User: What is the target?

Advisor: It is a LAGLIDADG homing endonuclease domain-containing protein from the TACK group of archaea, possibly just one domain of it.

User: Here are the sequences.

Target: MKKFSVLDAKKVLYSILNGELDRKKGLEKLASIKTKNKVLKGYIFGVTSILDKKYKRYSFNVDNANLKDLKRLEKIMSELGNNRFLSDFEKGYFLSWKDYLQYILRKLGRGIYNQ

Starting 94-residue minibinder: MSEEEKKEIEEEIERELERLKALKKEFYSAFKEAKERGEANPPSSPSIDLLEKIRSSYRKLRKLFSKYGGPDVEPSIEAVAEAVGSELEEIAEE

The two are predicted to dock like this:
């Protein structure tokens, strides 16, 4: 059996955002993952904070952010997610937010923002 | 480098580690307060500036360890990450 990876969690995130996977089913799948990989644990917590209303309190509010602020946040999240001084759990959290912000920025760059 | 220069860099590292701990405590306090209230996190917006300060503090530490440790920086980096800890993981487990 292949181990569940951060890349697999990213695919789940993007599948939910694309409307290809039911949000509740995707979140349940991520919650069922048992791992000792702290980066993956942090990533899943980050995805949960992005997508699960019960966990929005651990998220960043980007609903009204302009393009400049979204780009600023994505740069910060990317740098922190690769920063050697952060704990693995923190790296995973910030990597999930970087991936989410990259998704949003791609949609805005195409001139189509969620409808 | 002299023993005096090493001591000065060590003291600067210690001061910056204390500053980083305080910044992270402040940053995650909003999540901790929101957890206790059971509501969505409205103060996430102030966190952008604080997050930038945290990023800057990590950058400064990287430079200080480069001056101090030379080729053996990686073990020192891991020790710093462990010493600073992850309040976020503690919050997630509560």
């Amino acid at each position: 059996m292949k181990k569940f990876s951060v890349l697999d969690a990213k695919k789940v995130l993007y599948s939910i955002l694309n409307g290809e996977l039911d949000r509740k089913k995707g979140l349940e799948k991520l919650a069922s993952i048992k791992t000792k990989n702290k980066v993956l644990k942090g990533y899943i917590f980050g995805v949960t904070s992005i997508l699960d209303k019960k966990y929005k309190r651990y998220s960043f509010n980007v609903d009204n952010a302009n393009l400049k602020d979204l780009k600023r946040l994505e740069k910060i999240m990317s740098e922190l997610g690769n920063n050697r001084f952060l704990s693995d759990f923190e790296k995973g959290y910030f990597l999930s937010w970087k991936d989410y912000l990259q998704y949003i920025l791609r949609k805005l760059g195409r001139g189509i923002y969620n409808q | 480098m002299s023993e005096e220069e090493k001591k000065e860099i060590e003291e600067e590292i210690e001061r910056e580690l204390e500053r980083l701990k305080a910044l992270k405590k402040e940053f995650y306090s909003a999540f901790k307060e929101a957890k206790e209230r059971g509501e969505a996190n409205p103060p996430s917006s102030p966190s952008i500036d604080l997050l930038e300060k945290i990023r800057s503090s990590y950058r400064k530490l990287r430079k200080l360890f480069s001056k101090y440790g030379g080729p053996d920086v990686e073990p020192s980096i891991e020790a710093v990450a462990e010493a600073v800890g992850s309040e976020l993981e503690e919050i997630a487990e509560e």

Where is the site?

Advisor: The binder's three helices meet target helices bearing F45, I76, F89 and Y93, and loops bearing Y58, F60 and F85. Charged target residues such as K38, R72, E79 and E90 offer salt bridges. All structures and outcomes here come from computation, not from measured affinities. Each step makes swaps in the parent, the best binder so far, and is compared with it.

User: What does F65->L in helix 2 do, with L88->I and E89->D in helix 3?

Advisor: Predicted affinity is much lower, and no reliable pose emerges. In the parent, F65 touches target F85, L88 sits against target F45, F89 and Y93, and E89 pairs with target K38. Isoleucine branches earlier and aspartate is shorter, so either might fit poorly.

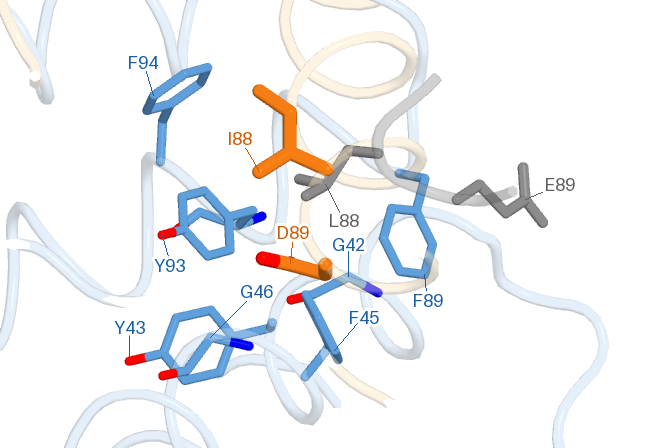
L88->I and E89->D on the parent's pose near target F45, F89 and Y93, with old side chains gray, new ones orange and the target blue. Only one of the repeated predictions is pictured each time, with dashes for its possible hydrogen bonds; a bond that most other predictions lack is treated as absent in the text.

User: And F31->T, L51->Q and A81->P, one in each helix?

Advisor: The modelled interaction gets far weaker, with no trustworthy placement. The parent's F31 touches target Y58, A81 touches target F85, and L51 nestles among target F60, I76, M77, L80 and F94. A polar glutamine in that oily patch and a proline within a helix are both plausible causes.

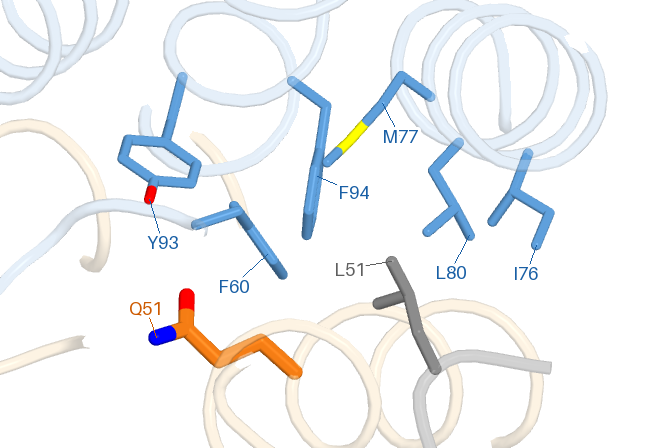
L51->Q on the parent's pose, among target F60, I76, M77 and L80.

User: What about F31->Y and E89->D, with R55->F in helix 2?

Advisor: Predicted affinity is far lower, and the pose is again uncertain. Binder R55 lies along target I76 and pairs with target E79, a salt bridge phenylalanine cannot make. The added hydroxyl at 31 or shorter acid at 89 may also contribute.

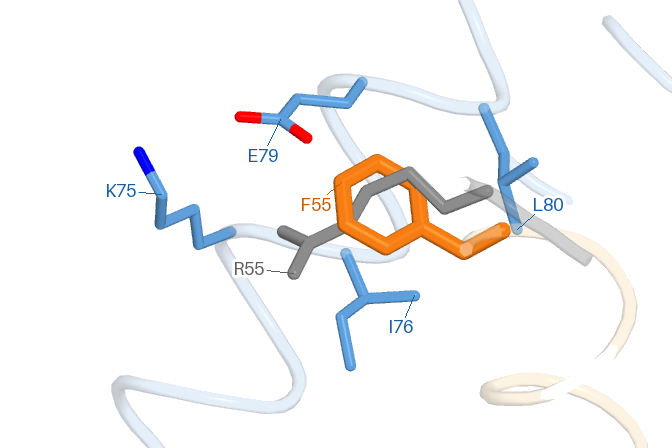
R55->F beside target K75, I76, E79 and L80.

User: Suppose R62->M in helix 2 comes with L88->W?

Advisor: The modelled interaction is much weaker, without a dependable pose. Binder R62 only grazes target F85, so the likelier problem is bulky tryptophan crowding the target aromatics around L88.

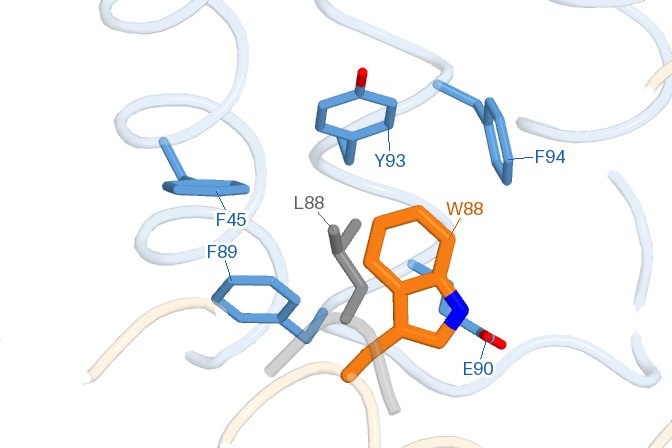
L88->W near target F45, F89 and Y93.

User: How do F31->L and A81->L fare?

Advisor: Predicted affinity is lower. Binder 31 leaves target Y58 and just brushes target Y93, while L81 meets target F85 as alanine does. Binder L51 also loses target L80. The missing ring may matter.

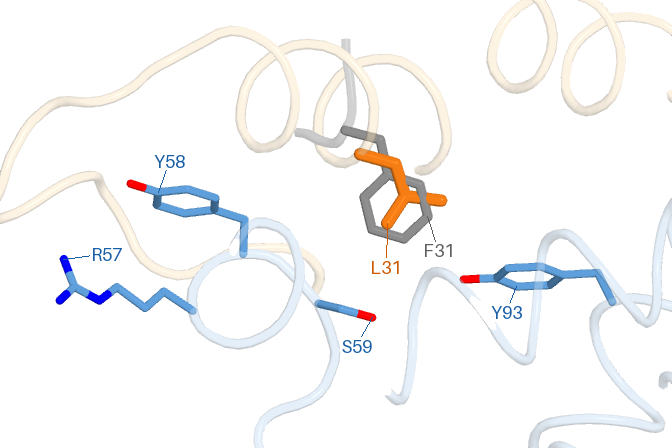
F31->L near target Y58 and Y93.

User: Next, K35->A in helix 1, with R62->E and F65->A?

Advisor: The modelled interaction gets stronger, making this the parent. Binder E62 rests on target F85 and hydrogen-bonds to target N83; an acid plausibly suits a loop carrying target R84. A65 still touches target F85, which binder E74 and E78 now reach, though binder L61 loses it. Binder 35 shifts from target Y58 to R57. No swap earns the credit alone.

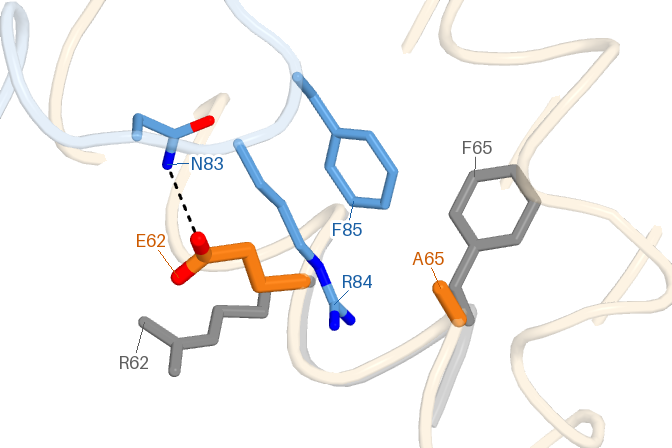
R62->E and F65->A by target N83, R84 and F85.

User: What of A35->S, with E89->M and A92->T in helix 3?

Advisor: Predicted affinity comes out lower. Binder S35 still meets target R57, but M89 gives up salt bridges to target K38 and K41. T92 keeps target F45 and loses target F89. The lost charge is a reasonable suspect.

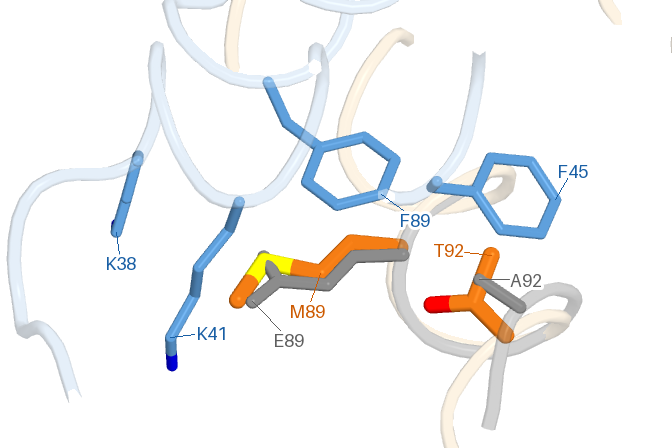
E89->M and A92->T near target K38, K41, F45 and F89.

User: And N41->M and P43->L in the loop after helix 1, plus S47->Y in helix 2?

Advisor: Predicted affinity is higher, and all three carry forward. Binder N41 only skims target N61, whereas M41 forms backbone hydrogen bonds with target S59 and N61 and leans on target F60. L43 reaches target F60, N61, V62 and L73, where proline has no lasting contact. Neither residue at 47 holds a contact, so the gain probably comes from the loop.

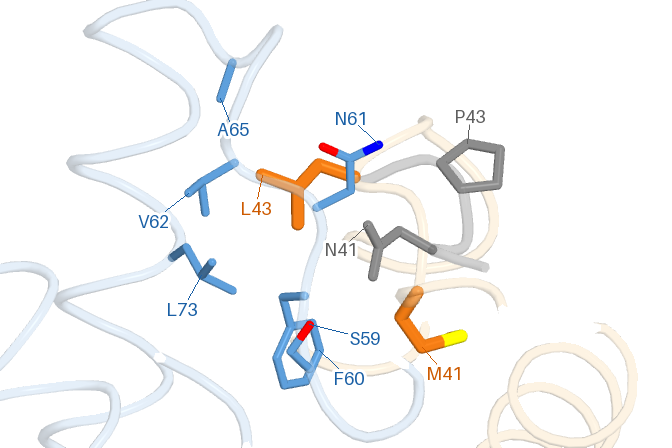
P43->L and N41->M near target S59, F60, N61 and L73, with the old binder laid onto the new pose.

User: What happens with E39->A and A40->K in that loop, and I48->M in helix 2?

Advisor: The modelled interaction is about unchanged, so the parent stays. Binder 39 remains peripheral, K40 adds target S59 to its F60 and N61 contacts, and M48 adds target F60 and L73 to R72. Extra contacts bring no clear benefit here.

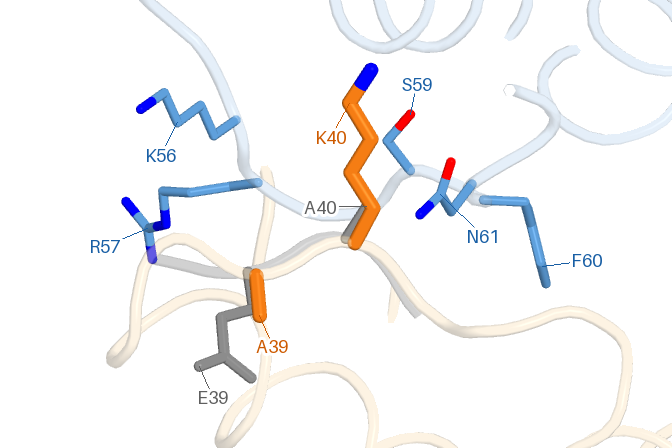
A40->K and E39->A along target K56, R57, S59, F60 and N61.

User: How about Y28->D in helix 1, E89->T, and E94->Q at the C-terminus?

Advisor: The modelled interaction becomes far weaker. Binder 28 loses its hydrogen bond to target E90, which aspartate may repel. T89 gives up target K38 and F89, and Q94 drops the hydrogen bond to target Y58.

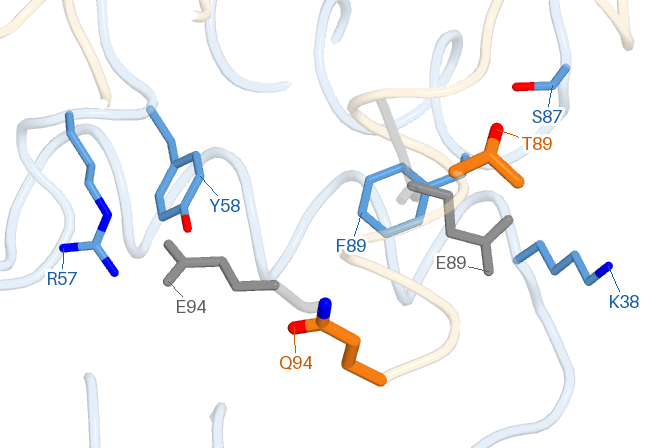
E89->T and E94->Q, with target K38, Y58, S87 and F89.

User: Then F31->S, with E52->Y and E62->I in helix 2?

Advisor: Predicted affinity is lower. Binder S31 hydrogen-bonds to the backbone of target Y58 but loses target F60. Y52 trades a salt bridge to target R72 for a hydrogen bond, and binder D49 loses its bridge there too. I62 keeps target F85 but cannot hydrogen-bond to target N83 or R84.

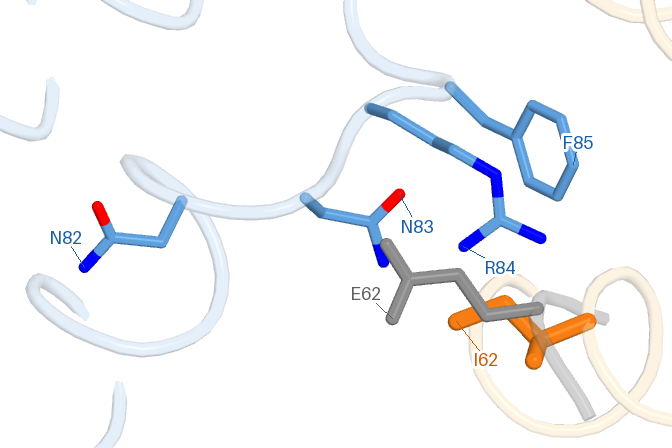
E62->I beside target N83, R84 and F85.

User: What do R55->H and L88->F give?

Advisor: They give a much weaker modelled interaction. Binder H55 hydrogen-bonds to target E79 but lacks the salt bridge and arginine's reach across target I76 and L80. F88 keeps target F89 and Y93 while losing E90. Binder Y58 and E62 also lose hydrogen bonds to target N83.

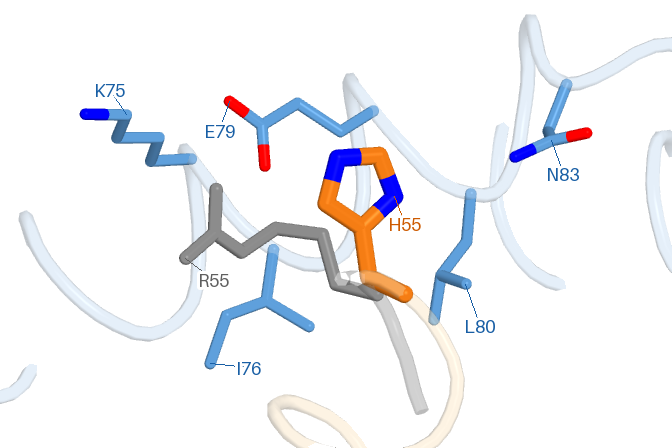
R55->H near target I76, E79, L80 and N83.

User: And G38->R in the loop after helix 1, with I91->L in helix 3?

Advisor: Predicted affinity is higher, so this becomes the parent. Binder G38 grazes target R57, R38 merely brushes target K54, Y55 and K56, and 91 touches target Y58 either way. The contacts do not explain the gain.

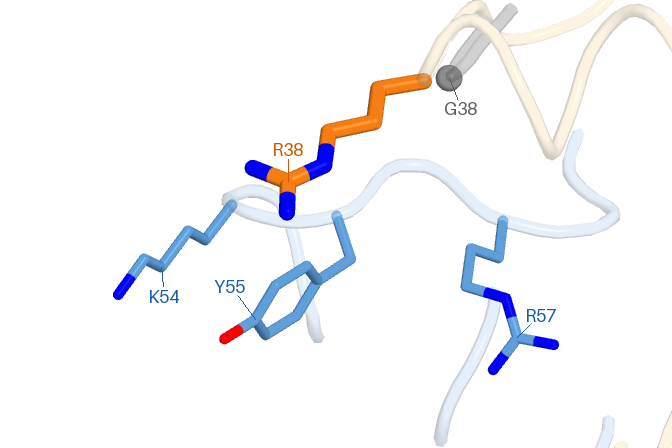
G38->R near target K54, Y55 and R57.

User: What about R38->G, with E87->F in helix 3?

Advisor: The modelled interaction gets weaker. Binder 38 returns to grazing target R57, neither residue at 87 holds a contact, and binder L43 loses target D69 and L70 while gaining N61. Arginine may help indirectly, but the second swap clouds that inference.

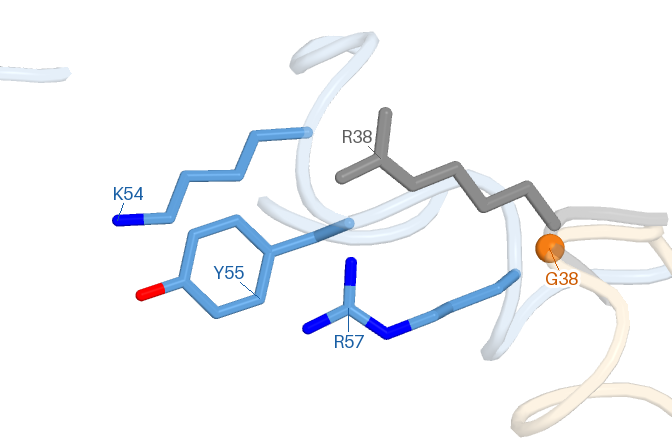
R38->G near target K54, Y55 and R57.

User: Take E52->Y and E62->K, with E74->D in helix 3?

Advisor: Predicted affinity is far lower. Binder Y52 loses the salt bridge to target R72, and the shorter D74 loses the one to target R84. K62 forfeits glutamate's hydrogen bonds and may be repelled by that same R84. Binder L43 also slips off target D69, L70 and L73.

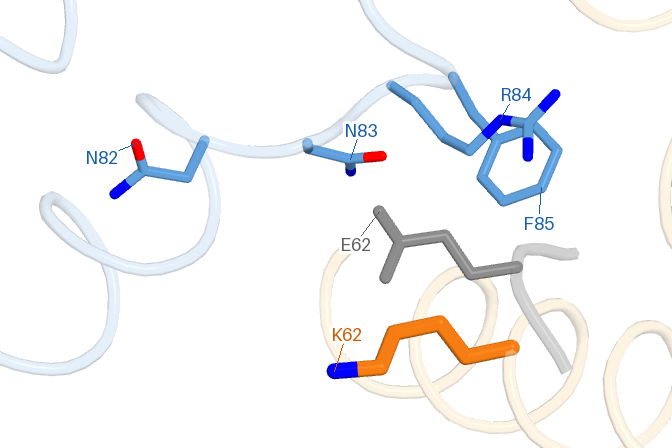
E62->K by target N83, R84 and F85.

User: What does E62->S do alongside G85->N in helix 3?

Advisor: The modelled interaction gets much weaker. Binder S62 still hydrogen-bonds to target N83 but no longer reaches target R84 or F85. Binder N85 keeps glycine's backbone bond to target S87 and adds contacts with target F85 and L86. These seem not to compensate, or glycine's flexibility may be missed.

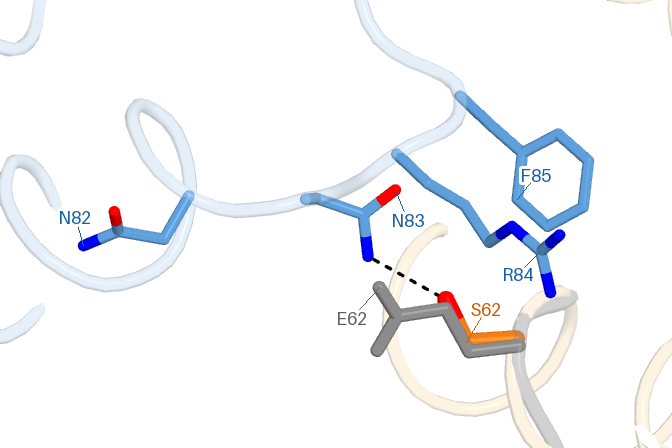
E62->S next to target N83, R84 and F85.

User: And A35->W, L43->N and E89->V?

Advisor: Predicted affinity is much lower. Binder W35 meets target R57 and Y58 just as alanine does. Polar N43 abandons target A65, D69, L70 and L73, neighbouring binder A40 loses target S59, F60 and N61, and V89 cannot pair with target K38.

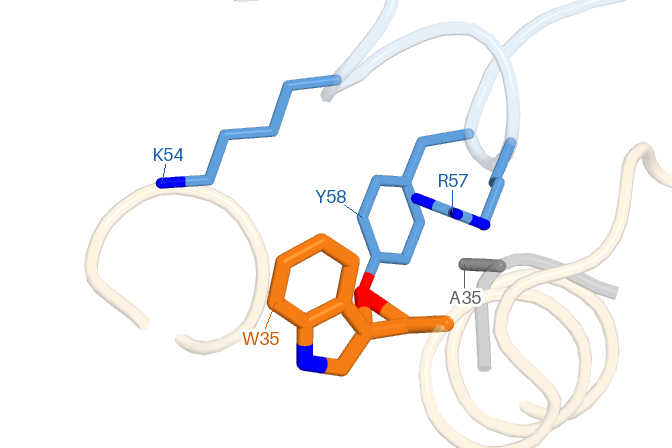
A35->W near target K54, R57 and Y58.

User: Which design is best overall?

Advisor: It is the one combining K35->A, G38->R, N41->M, P43->L, S47->Y, R62->E, F65->A and I91->L. Its predicted affinity is far higher than the start's, and its interface is confidently modelled.

Final binder: MSEEEKKEIEEEIERELERLKALKKEFYSAFKEAAERREAMPLSSPYIDLLEKIRSSYRKLEKLASKYGGPDVEPSIEAVAEAVGSELEELAEE

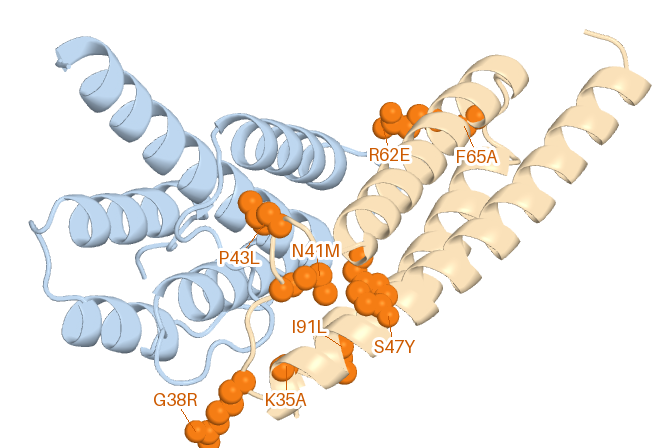
The final complex, with the target pale blue, the binder pale orange and side chains that differ from the start as orange spheres.

User: What does this target want from a binder?

Advisor: The predictions favor hydrophobic anchors of the right shape: binder F31 against target Y58 and F60, L51 among target F60, I76, L80 and F94, and L88 against target F45, F89 and Y93. They also favor a binder loop whose backbone at 41 pairs with target S59 and N61, with leucine at 43 reaching target L73.

Around these, they favor long, complementary charged side chains: binder E52 for target R72, R55 for target E79, E74 for target R84, and E89 for target K38. Binder E62 and Y28 supply hydrogen bonds to target N83 and E90, and alanine suffices at 35 and 65.

Swaps come in groups, so single-position lessons remain inferences. Still, the predictions argue against polar residues at binder 43 or 51, aromatics at 55 or 88, replacing F31, and shortening, neutralizing or reversing those acids.